# A nanobody against a SHOCT domain-containing protein

A tyrosine at the end of a helix is the landmark of this site, with charged residues along the helix and a strand nearby. The target is a SHOCT domain-containing protein from Eubacteriales, possibly just one domain of it. Structures and binding effects alike are computed, not measured.

Target sequence: MELIDALNETYELRRKNFMFKLTGALYRPFRQEYDACVSMFLPSESITFACRMAASFYPAGFASYRYNPSDEVYGTLMVSNARIFFCRYSDKRSFSYEISADDITDVYYDTDPKEAYLRVNGRNIVFVIHDELAVVERLKKAVDELRYAQPEPEAAAPIQTNPADNMDQITEAIKNLKSLLDLGAITQEEFDAKKKQLLGL

Starting nanobody: QVQLQESGGGLVQAGGSLRLSCAASGIIFGLDAMAWYRQTPGKQRERIAIIVSSGKAFYVDSVKGRFTISRDDAKNTMYLQMNSLIPEDTAVYYCNLKESRRDREDDFWGRGTQVTVSS

Folding the sequences together gives this model.
């Protein structure tokens, strides 16, 4: 599926109420963000979900008790046959996060009639999504296809991560944490604690 | 409270077919993934088929093309159609539900049903 087709599919899932008329521009990436997203795909990679939406990001071990709607940022969330990833472009900063299929440790999902909450836990980073039920249901389906297409590992075998594979995600997490500090969204104490955790100190 | 009940196992000649059913109570499948595992004595349980809520299914190579997993969410039931059975398919077959609600992922298991394939 092409990126534009995936974006249009999820755009059509959005409720077209009065609030959508006020905020609908947030659900379409502008040209530079779209182009950045296209450039991230490997030639063999196929997309199964894309949506411009709010998401929040936390270091492993914090997300379940520290979810805060004010941590949310808008960008393009994508699922492929290899990973879940998020790309944000803005004039002041651009960043991306990803969790590969074999780095997903667990998924939490809960709903009410209008909205749903999805948490995708990776080894180093956690994605948290709270959004309209129809969009998050579609995302949950894509995430399940991603993680269960993989062969089940042998029981009790420790999962090994290559430290080099994690460094870009750790670097990006620290850059985003610094950005939150600079914007006043977190305190210096929170920044230092989260940075220490991300670095394994 | 959550119960998964397998049925449809038994003795069958090589080359034959069986259809396993897994009925759930105390839970509605919803967006949960459902799987079939099998276990022979002395070996670990192996996931042989899984179906997600989109209806997409994945199989291990040893059963691909012979087994078909399906789900009927209206009946709260999952199925495994087993064709072209061979003696190596002899095992206890378990139904599995991978619930991701509440605070953590939980697996729920059936009690198992014996499938025996005679040569």
């Amino acid at each position: 599926m092409e990126l534009i087709d995936a974006l249009n599919e999820t755009y059509e899932l959005r409720r077209k109420n009065f609030m959508f008329k006020l905020t609908g521009a947030l659900y379409r990436p502008f040209r530079q963000e779209y182009d950045a997203c296209v450039s991230m795909f490997l030639p063999s990679e196929s997309i199964t979900f894309a949506c411009r939406m709010a998401a929040s990001f936390y270091p492993a071990g914090f997300a379940s008790y520290r979810y805060n709607p004010s941590d949310e940022v808008y960008g393009t969330l994508m699922v492929s046959n290899a990973r879940i990833f998020f790309c944000r472009y803005s004039d002041k900063r651009s960043f991306s996060y990803e969790i590969s299929a074999d780095d997903i440790t667990d998924v939490y999902y809960d709903t009410d009639p209008k909205e749903a909450y999805l948490r995708v836990n990776g080894r180093n980073i956690v994605f948290v999504i709270h959004d309209e039920l129809a969009v998050v249901e579609r995302l949950k389906k894509a995430v399940d296809e991603l993680r269960y297409a993989q062969p089940e590992p042998e029981a009790a075998a420790p999962i090994q991560t290559n430290p080099a594979d994690n460094m870009d995600q750790i670097t990006e997490a620290i850059k985003n944490l610094k950005s939150l500090l600079d914007l006043g969204a977190i305190t210096q104490e929170e920044f230092d604690a989260k940075k220490k955790q991300l670095l394994g100190l | 409270q959550v119960q998964l009940q397998e049925s449809g196992g038994g003795l069958v000649q090589a080359g034959g077919s069986l259809r396993l059913s897994c009925a759930a109570s105390g839970i509605i499948f919803g967006l949960d993934a459902m799987a079939w595992y099998r276990q022979t004595p002395g070996k670990q349980r192996e996931r042989i088929a899984i179906i997600v809520s989109s209806g997409k299914a994945f199989y291990v190579d040893s059963v691909k093309g012979r087994f078909t997993i399906s789900r009927d969410d209206a009946k709260n039931t999952m199925y495994l159609q087993m064709n072209s059975l061979i003696p190596e398919d002899t095992a206890v077959y378990y139904c599995n539900l991978k619930e991701s609600r509440r605070d953590r992922e939980d697996d729920f298991w059936g009690r198992g049903t014996q499938v025996t394939v005679s040569s």

Numbering is sequential along each chain, without an antibody scheme. Edited residues belong to the binder, and their contact partners to the target.

That tyrosine, Tyr148, initially lies against the binder's Ala33, Ile50, Val52, Phe58 and Lys98. The binder's framework residues Tyr37 and Arg47 meet Glu152, while CDR3 reaches the strand around Val107. Each step edits the current lead and is compared with it.

## Step 1: Asp103Asn

Asp103 in CDR3 only grazes Tyr108 and Arg119. With its charge removed, predicted binding is improved, and this variant becomes the current lead.

Asn103 is just as peripheral, but the binder's Leu31, Asp32 and Arg101 gain interactions with Tyr109, while its Arg102 loses a backbone hydrogen bond to Tyr108. The benefit may come indirectly, from the loops settling differently.

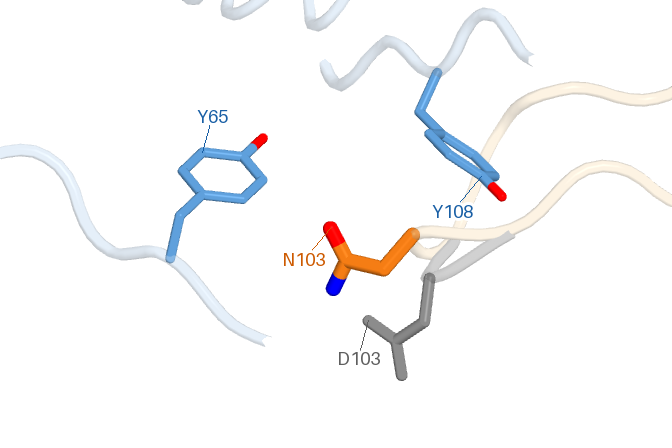
Asp103Asn near Tyr65 and Tyr108, with the old side chain gray, the new one orange and target residues blue. Only one of the repeated predictions is pictured each time, with dashes for its possible hydrogen bonds; some don't hold up in repeat predictions, and the text doesn't count them.

## Step 2: Leu31Glu/Ile50Thr/Val52Ile/Ser100Thr

Leu31 in CDR1 touches Tyr109, Glu137 and Lys140. In CDR2, Ile50 and Val52 flank Tyr148, the valine also meeting Asp144. Ser100 in CDR3 pairs backbones with Tyr109. The variant is a poorer predicted binder and is dropped.

Glu31 puts a negative charge beside Glu137, and the binder's hydrogen bonds from positions 31 and 32 to Tyr109 disappear. Repulsion is plausible, though no edit is isolated.

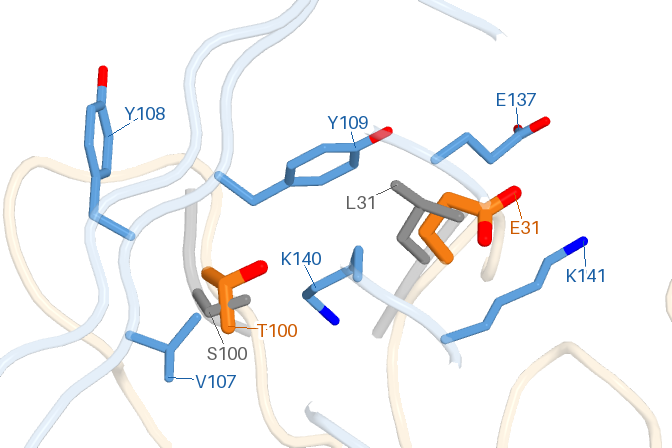
Leu31Glu and Ser100Thr with Val107, Tyr109, Glu137 and Lys140.

## Step 3: Leu31Phe/Val52Leu/Arg101Asn/Asn103Phe

Leu31 and Val52 have the partners just described, Arg101 in CDR3 hydrogen-bonds to Tyr109, and Asn103 skims Tyr108 and Arg119. The modelled interface improves, and all four edits carry forward.

The nanobody repositions. Phe103 reaches Ala173, Lys194 and Leu198, Leu52 adds Glu145, and Asn101 pairs backbones with Tyr109. Phe31 loses regular contact, while the binder's Asp32 gains a salt bridge to Lys140. Extra nonpolar burial may help, but credit belongs to the set.

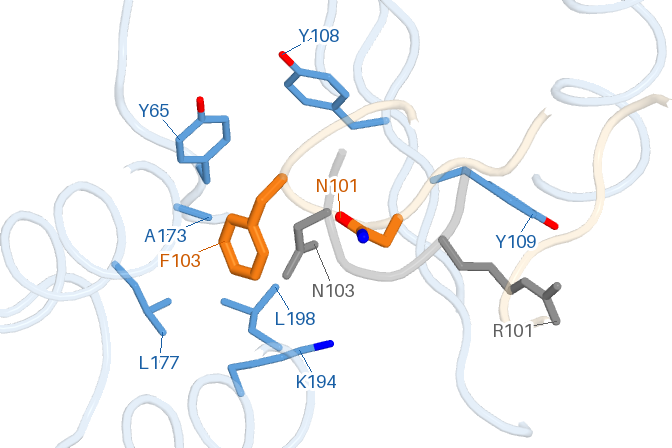
Asn103Phe and Arg101Asn with Tyr109, Ala173, Lys194 and Leu198, the old binder overlaid on the new pose.

## Step 4: Ile50Leu/Lys98Ile/Glu105Ile

Ile50 and CDR3's Lys98 rest against Tyr148. Glu105, also in CDR3, touches Asp106, hydrogen-bonds to the Val107 backbone and forms a salt bridge with Arg147. The result is a large predicted loss, so the current lead stays.

The variant cannot be placed reliably. Isoleucine can supply neither of the glutamate's polar bonds, which is one possible cause.

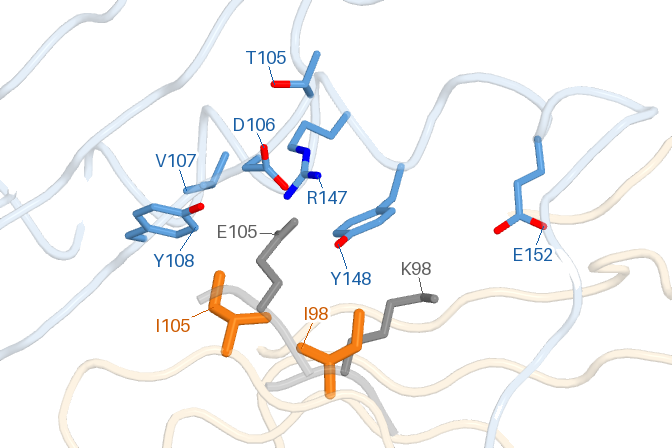
Glu105Ile and Lys98Ile overlaid on the earlier pose, with Val107, Arg147 and Tyr148.

## Step 5: Asp32Ser/Phe58His/Ser100Asp/Asp106Thr

Asp32 in CDR1 pairs with Lys140, and Phe58 in CDR2 covers Tyr148 and Ala149. Ser100 brushes Val107, Tyr109 and Lys140, while the binder's Asp106 in CDR3 has no regular partner. Predicted binding is sharply reduced, and the edits are discarded.

No dependable arrangement emerges. Serine cannot keep the salt bridge, but any of the edits could contribute.

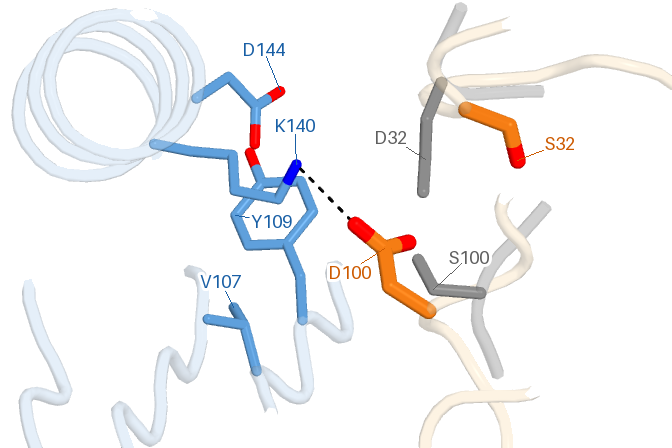
Ser100Asp and Asp32Ser with Val107, Tyr109, Lys140 and Asp144.

## Step 6: Asp32Asn/Leu52Ala/Phe58Arg/Asn101Arg

Asp32 holds Lys140, Leu52 spans Asp144, Glu145 and Tyr148, Phe58 meets Tyr148 and Ala149, and Asn101 bonds to the Tyr109 backbone. This combination is far inferior by the score and is set aside.

Its placement is uncertain. Neutralizing the aspartate while shrinking the leucine may remove too much support along the helix.

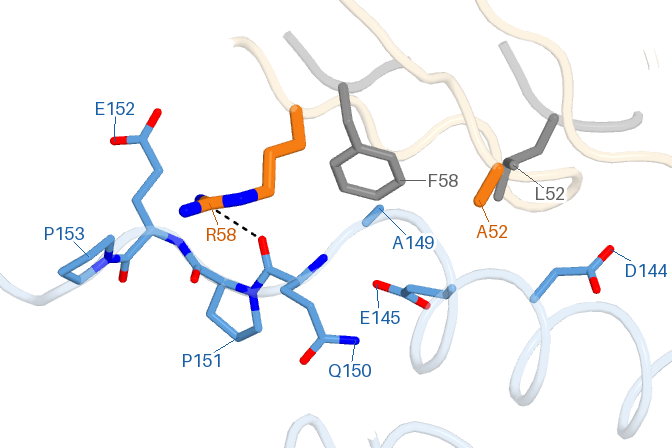
Phe58Arg and Leu52Ala with Asp144, Glu145, Ala149 and Glu152.

## Step 7: Ile50Pro/Phe58Trp/Phe103Tyr

Ile50 and Phe58 border Tyr148, and Phe103 occupies the patch around Leu198. The modelled interface deteriorates greatly, leaving the current lead in place.

Pro50 and Trp58 still reach Tyr148, but the nanobody moves and Tyr103 leaves the patch, only brushing Tyr108 and Arg119. The binder's Glu105 also loses packing against the strand. Proline may strain the CDR2 backbone, and the added hydroxyl may resist burial.

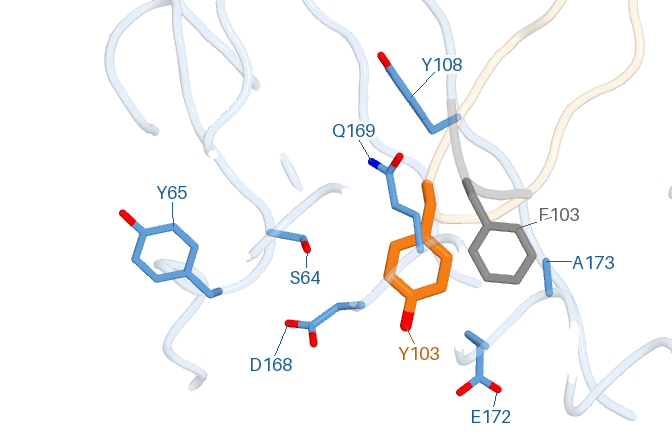
Phe103Tyr with Tyr65, Tyr108, Glu172 and Ala173.

## Step 8: Asp32Glu/Leu52Ile/Phe103Ile

Asp32 pairs with Lys140, Leu52 lies along the helix, and Phe103 meets Ala173, Lys194 and Leu198. The variant is a much poorer predicted binder and is not kept.

In an altered pose, Glu32 trades Lys140 for Arg147 and Tyr148, Ile52 keeps the leucine's partners, and Ile103 merely grazes Tyr108. Conserving charge and hydrophobicity appears insufficient when length and shape change.

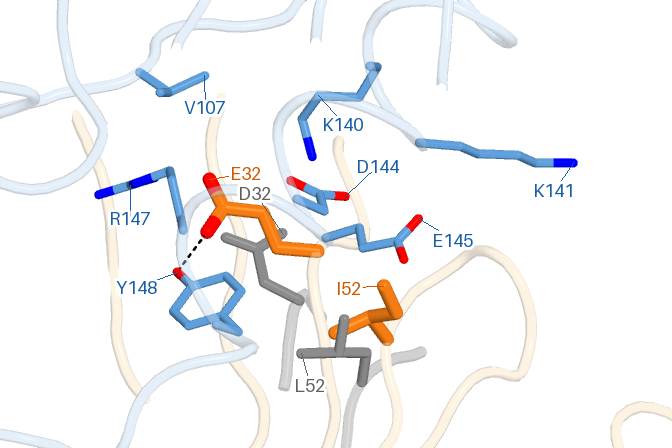
Asp32Glu and Leu52Ile with Lys140, Asp144, Arg147 and Tyr148.

## Step 9: Asp32Gln/Lys98Glu/Phe103Met/Glu105His

Asp32 and Glu105 form salt bridges with Lys140 and Arg147, Lys98 leans on Tyr148, and Phe103 sits by Leu198. A steep predicted loss rules this set out.

No trustworthy complex results. Removing both bridging acids while reversing the lysine's charge probably upsets the match with the helix.

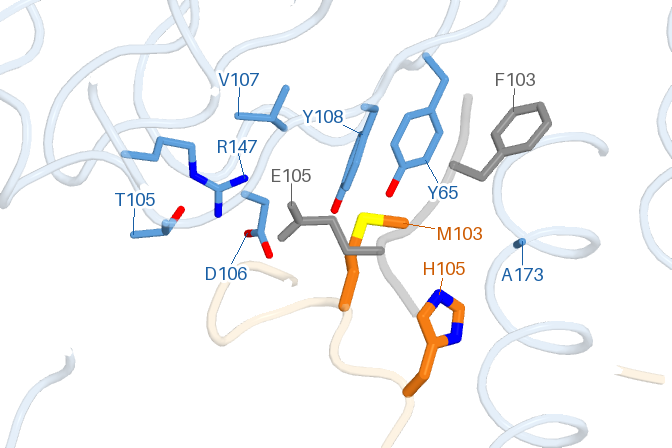
Glu105His and Phe103Met overlaid on the earlier pose, with Val107, Arg147 and Ala173.

## Step 10: Asp32Tyr

Asp32 sits between attraction to Lys140 and the like charge of Asp144. With tyrosine there, predicted binding is greatly reduced, so aspartate stays.

Tyr32 finds no lasting partner and the nanobody reorients. Its Ser100 gains hydrogen bonds to the strand, but its Glu105 releases Asp106 and Val107. This lone edit suggests that a short acid suits the position, as the other replacements also hint.

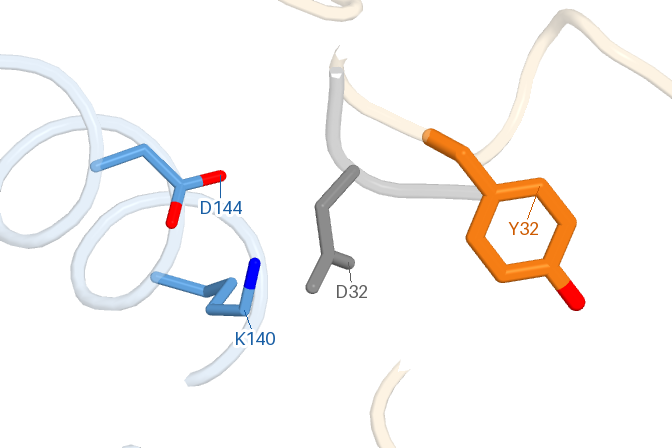
Asp32Tyr with Lys140 and Asp144.

## Step 11: Leu52Met/Ser100Thr/Glu105Asp

Leu52 touches Asp144, Glu145 and Tyr148, Ser100 lightly meets the strand and Lys140, and Glu105 links Val107 with Arg147. The variant is markedly inferior by the score and is dropped.

Asp105 keeps those links and Thr100 packs more broadly, but Met52 loses Glu145. As the binder moves, its Phe58 leaves Tyr148 and its Arg102 leaves Tyr117. These changes do not clearly explain so large a loss.

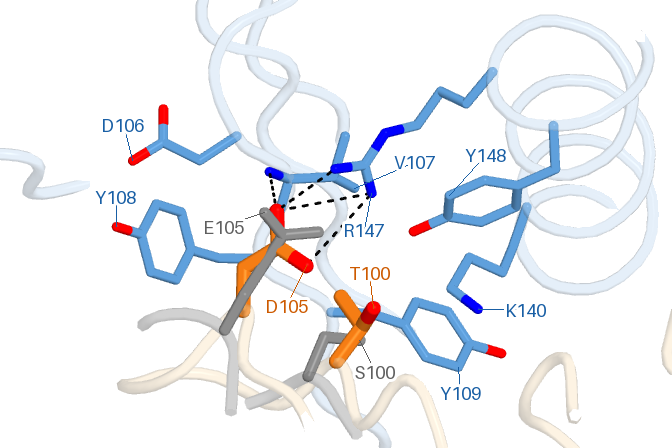
Glu105Asp and Ser100Thr with Val107, Tyr109, Lys140 and Arg147.

## Step 12: Asp32Phe/Asn101His/Phe103Val

Asp32 engages Lys140, Asn101 the Tyr109 backbone, and Phe103 the Leu198 patch. The modelled interface deteriorates severely, and the current lead is retained.

The binding mode is unresolved. A ring at position 32 recalls the costly tyrosine edit, though the other two edits may also matter.

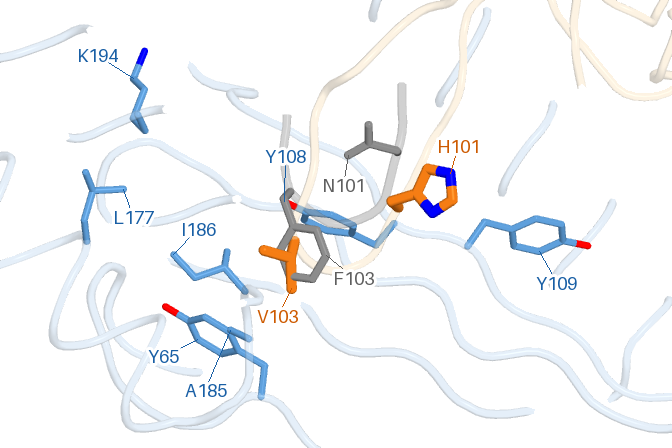
Phe103Val and Asn101His with Tyr108, Tyr109, Leu177 and Lys194.

## Step 13: Lys98Ile/Arg102Val/Phe103Leu

Within CDR3, Lys98 touches Tyr148, Arg102 lies against Asp110 and Tyr117, and Phe103 reaches Leu198. Predicted binding is heavily reduced, and nothing carries forward.

The model offers no reliable placement. Shorter aliphatic side chains may lack the reach or polarity this loop needs.

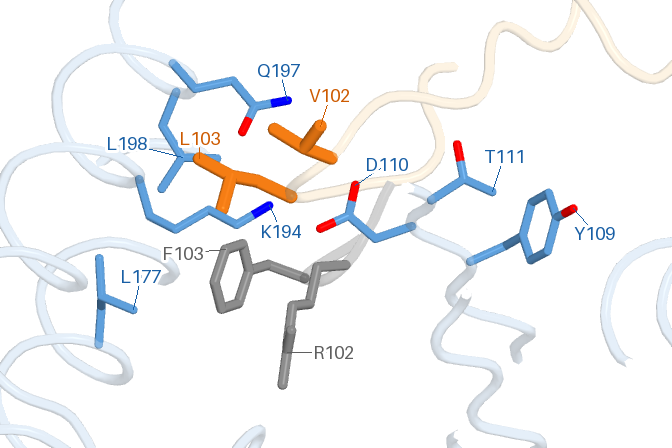
Phe103Leu and Arg102Val overlaid on the earlier pose, with Asp110, Lys194 and Leu198.

## Step 14: Gly30Ser

Gly30 in CDR1 has no consistent target partner. Predicted binding is essentially unchanged, and the current lead keeps glycine.

Ser30 likewise stays clear of the target, which probably explains the tolerance.

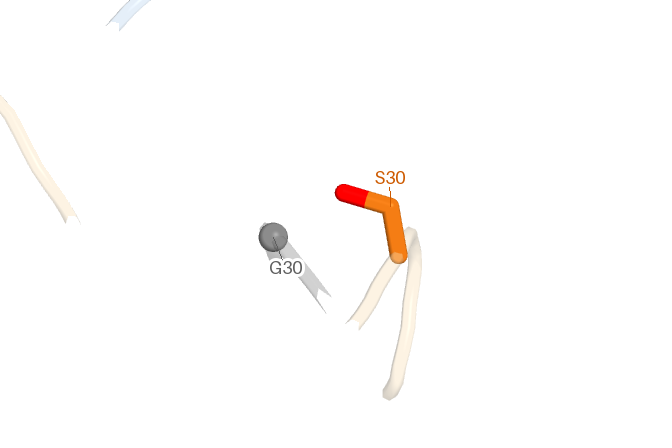
Gly30Ser, the old binder overlaid on the new pose, with no target residue near enough to draw.

## Step 15: Phe29Asn/Ala33Pro/Phe58His

Phe29 and Ala33 in CDR1 lack regular partners in the current lead, while Phe58 covers Tyr148 and Ala149. The result is a predicted gain, and all three edits are adopted.

Asn29 stays uninvolved, Pro33 meets Tyr148, and His58 hydrogen-bonds to Glu145 while keeping Ala149. In the adjusted pose, the binder's Phe31 reaches Tyr109 and its Arg47 lies against Tyr148, but its Asp32 parts from both Lys140 and Asp144. Ring packing and a polar partner for Glu145 may help together. Histidine also appeared in step 5, so it guarantees nothing alone.

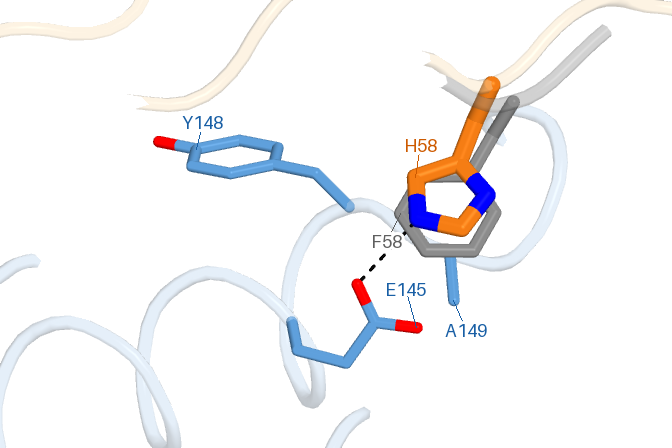
Phe58His with Glu145, Tyr148 and Ala149.

## Step 16: Ile50Val/Ser53Asn/Phe103Asn/Arg104Met

Ile50 contacts Tyr148, and Ser53 in CDR2 skims Lys141 and Asp144. Phe103 now only brushes Tyr108, as does Arg104, which also grazes Val107. This is a far poorer predicted binder and is set aside.

Val50 still meets Tyr148 and the other replacements remain peripheral. The binder's Arg47 loses its bond to the Tyr148 backbone, and its Glu105 nears the like-charged Asp106. Such modest changes leave the size of the loss unexplained.

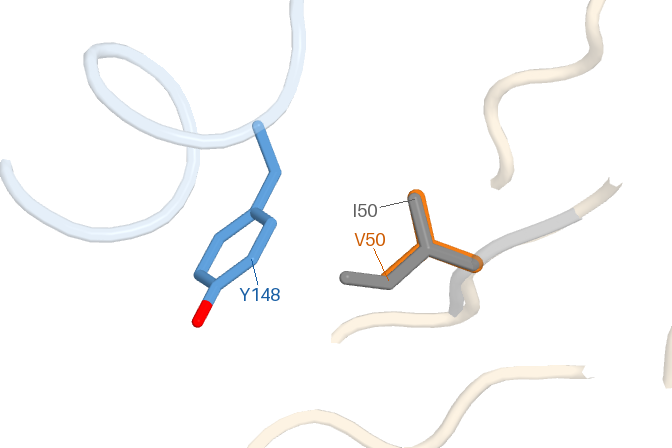
Ile50Val with Tyr148, the old binder overlaid on the new pose.

## Step 17: Ile50Arg/Lys98Arg/Arg102Trp/Glu105Val

Ile50 and Lys98 flank Tyr148, Arg102 meets Asp110 and Tyr117, and Glu105 bonds to Val107 and Arg147. A major predicted loss leaves the current lead standing.

No credible docking is found. The arginines may crowd Tyr148, and valine cannot form the salt bridge.

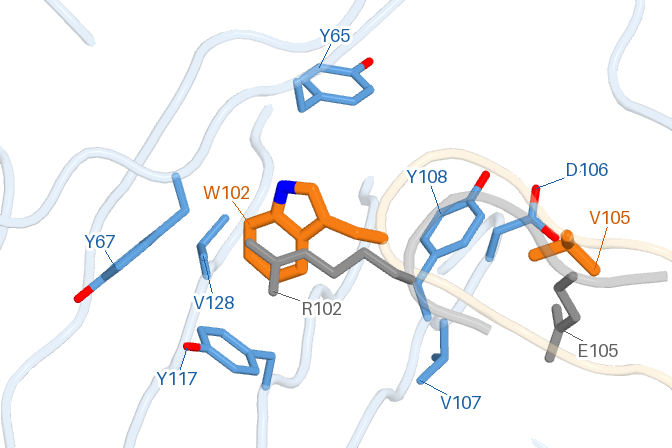
Arg102Trp and Glu105Val with Asp106, Val107, Tyr108 and Tyr117.

## Step 18: Leu52Ser/Ser100Thr/Asn101Asp/Arg104Gly

Leu52 rests against Asp144 and Tyr148, Ser100 and Asn101 hydrogen-bond to the strand backbone, and Arg104 skims Val107 and Tyr108. The modelled interface deteriorates substantially, and the edits are dropped.

The binder resettles, its Arg102 leaving Tyr117. Ser52 exchanges packing for a hydrogen bond to Glu145, and Thr100 packs where serine bonded. Asp101 keeps its backbone pairing and Gly104 stays marginal. The new contacts may be poor substitutes for those surrendered.

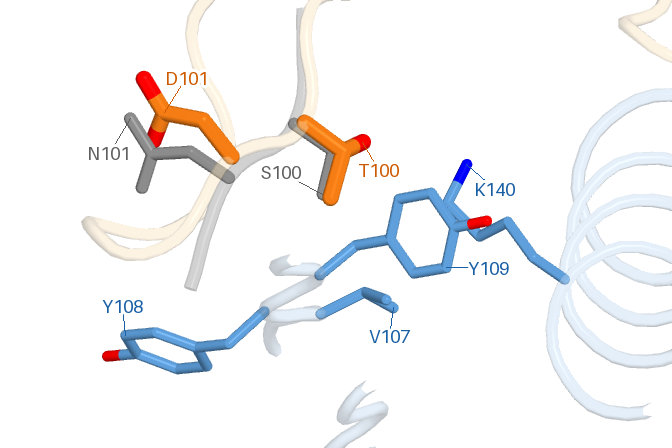
Ser100Thr and Asn101Asp with Val107, Tyr108, Tyr109 and Lys140, the old binder overlaid on the new pose.

## What the predictions favor

The best design comes from step 15 and carries Phe29Asn/Leu31Phe/Ala33Pro/Val52Leu/Phe58His/Arg101Asn/Asp103Phe. It is a far better predicted binder than the start, with a confidently modelled interface.

Final nanobody: QVQLQESGGGLVQAGGSLRLSCAASGIINGFDPMAWYRQTPGKQRERIAIILSSGKAHYVDSVKGRFTISRDDAKNTMYLQMNSLIPEDTAVYYCNLKESNRFREDDFWGRGTQVTVSS

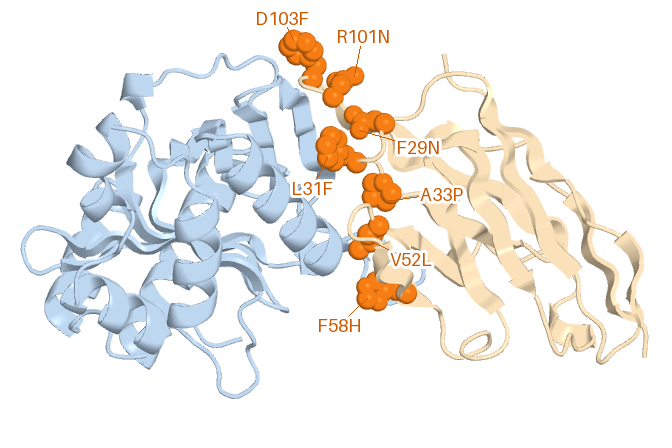
The final complex, target pale blue and binder pale orange, with side chains that differ from the start as orange spheres.

The predictions favor surrounding the target's Tyr148 with nonpolar surface, supplied by the binder's Pro33, Ile50, Leu52 and the long side chain of Lys98. The target's acids take polar or basic partners: His58 and Lys56 for Glu145, and Tyr37 and Arg47 for Glu152.

The target's strand offers backbone hydrogen bonds, met by a small serine at binder position 100, the backbone of Asn101, and Glu105, whose acid also pairs with Arg147. The binder's Phe31 covers Tyr109, and its Arg102 reaches Asp110 and Tyr117.

The models favor keeping the binder's Asp32 and Phe103, although their contacts with Lys140 and the Leu198 patch do not persist in the final pose. They discourage an acid near Glu137, a bulky ring at binder position 32, threonine at 100, and replacing Ile50, Lys98 or Glu105. Of these warnings, only the one for position 32 rests on an isolated edit; the others are inferred from combinations.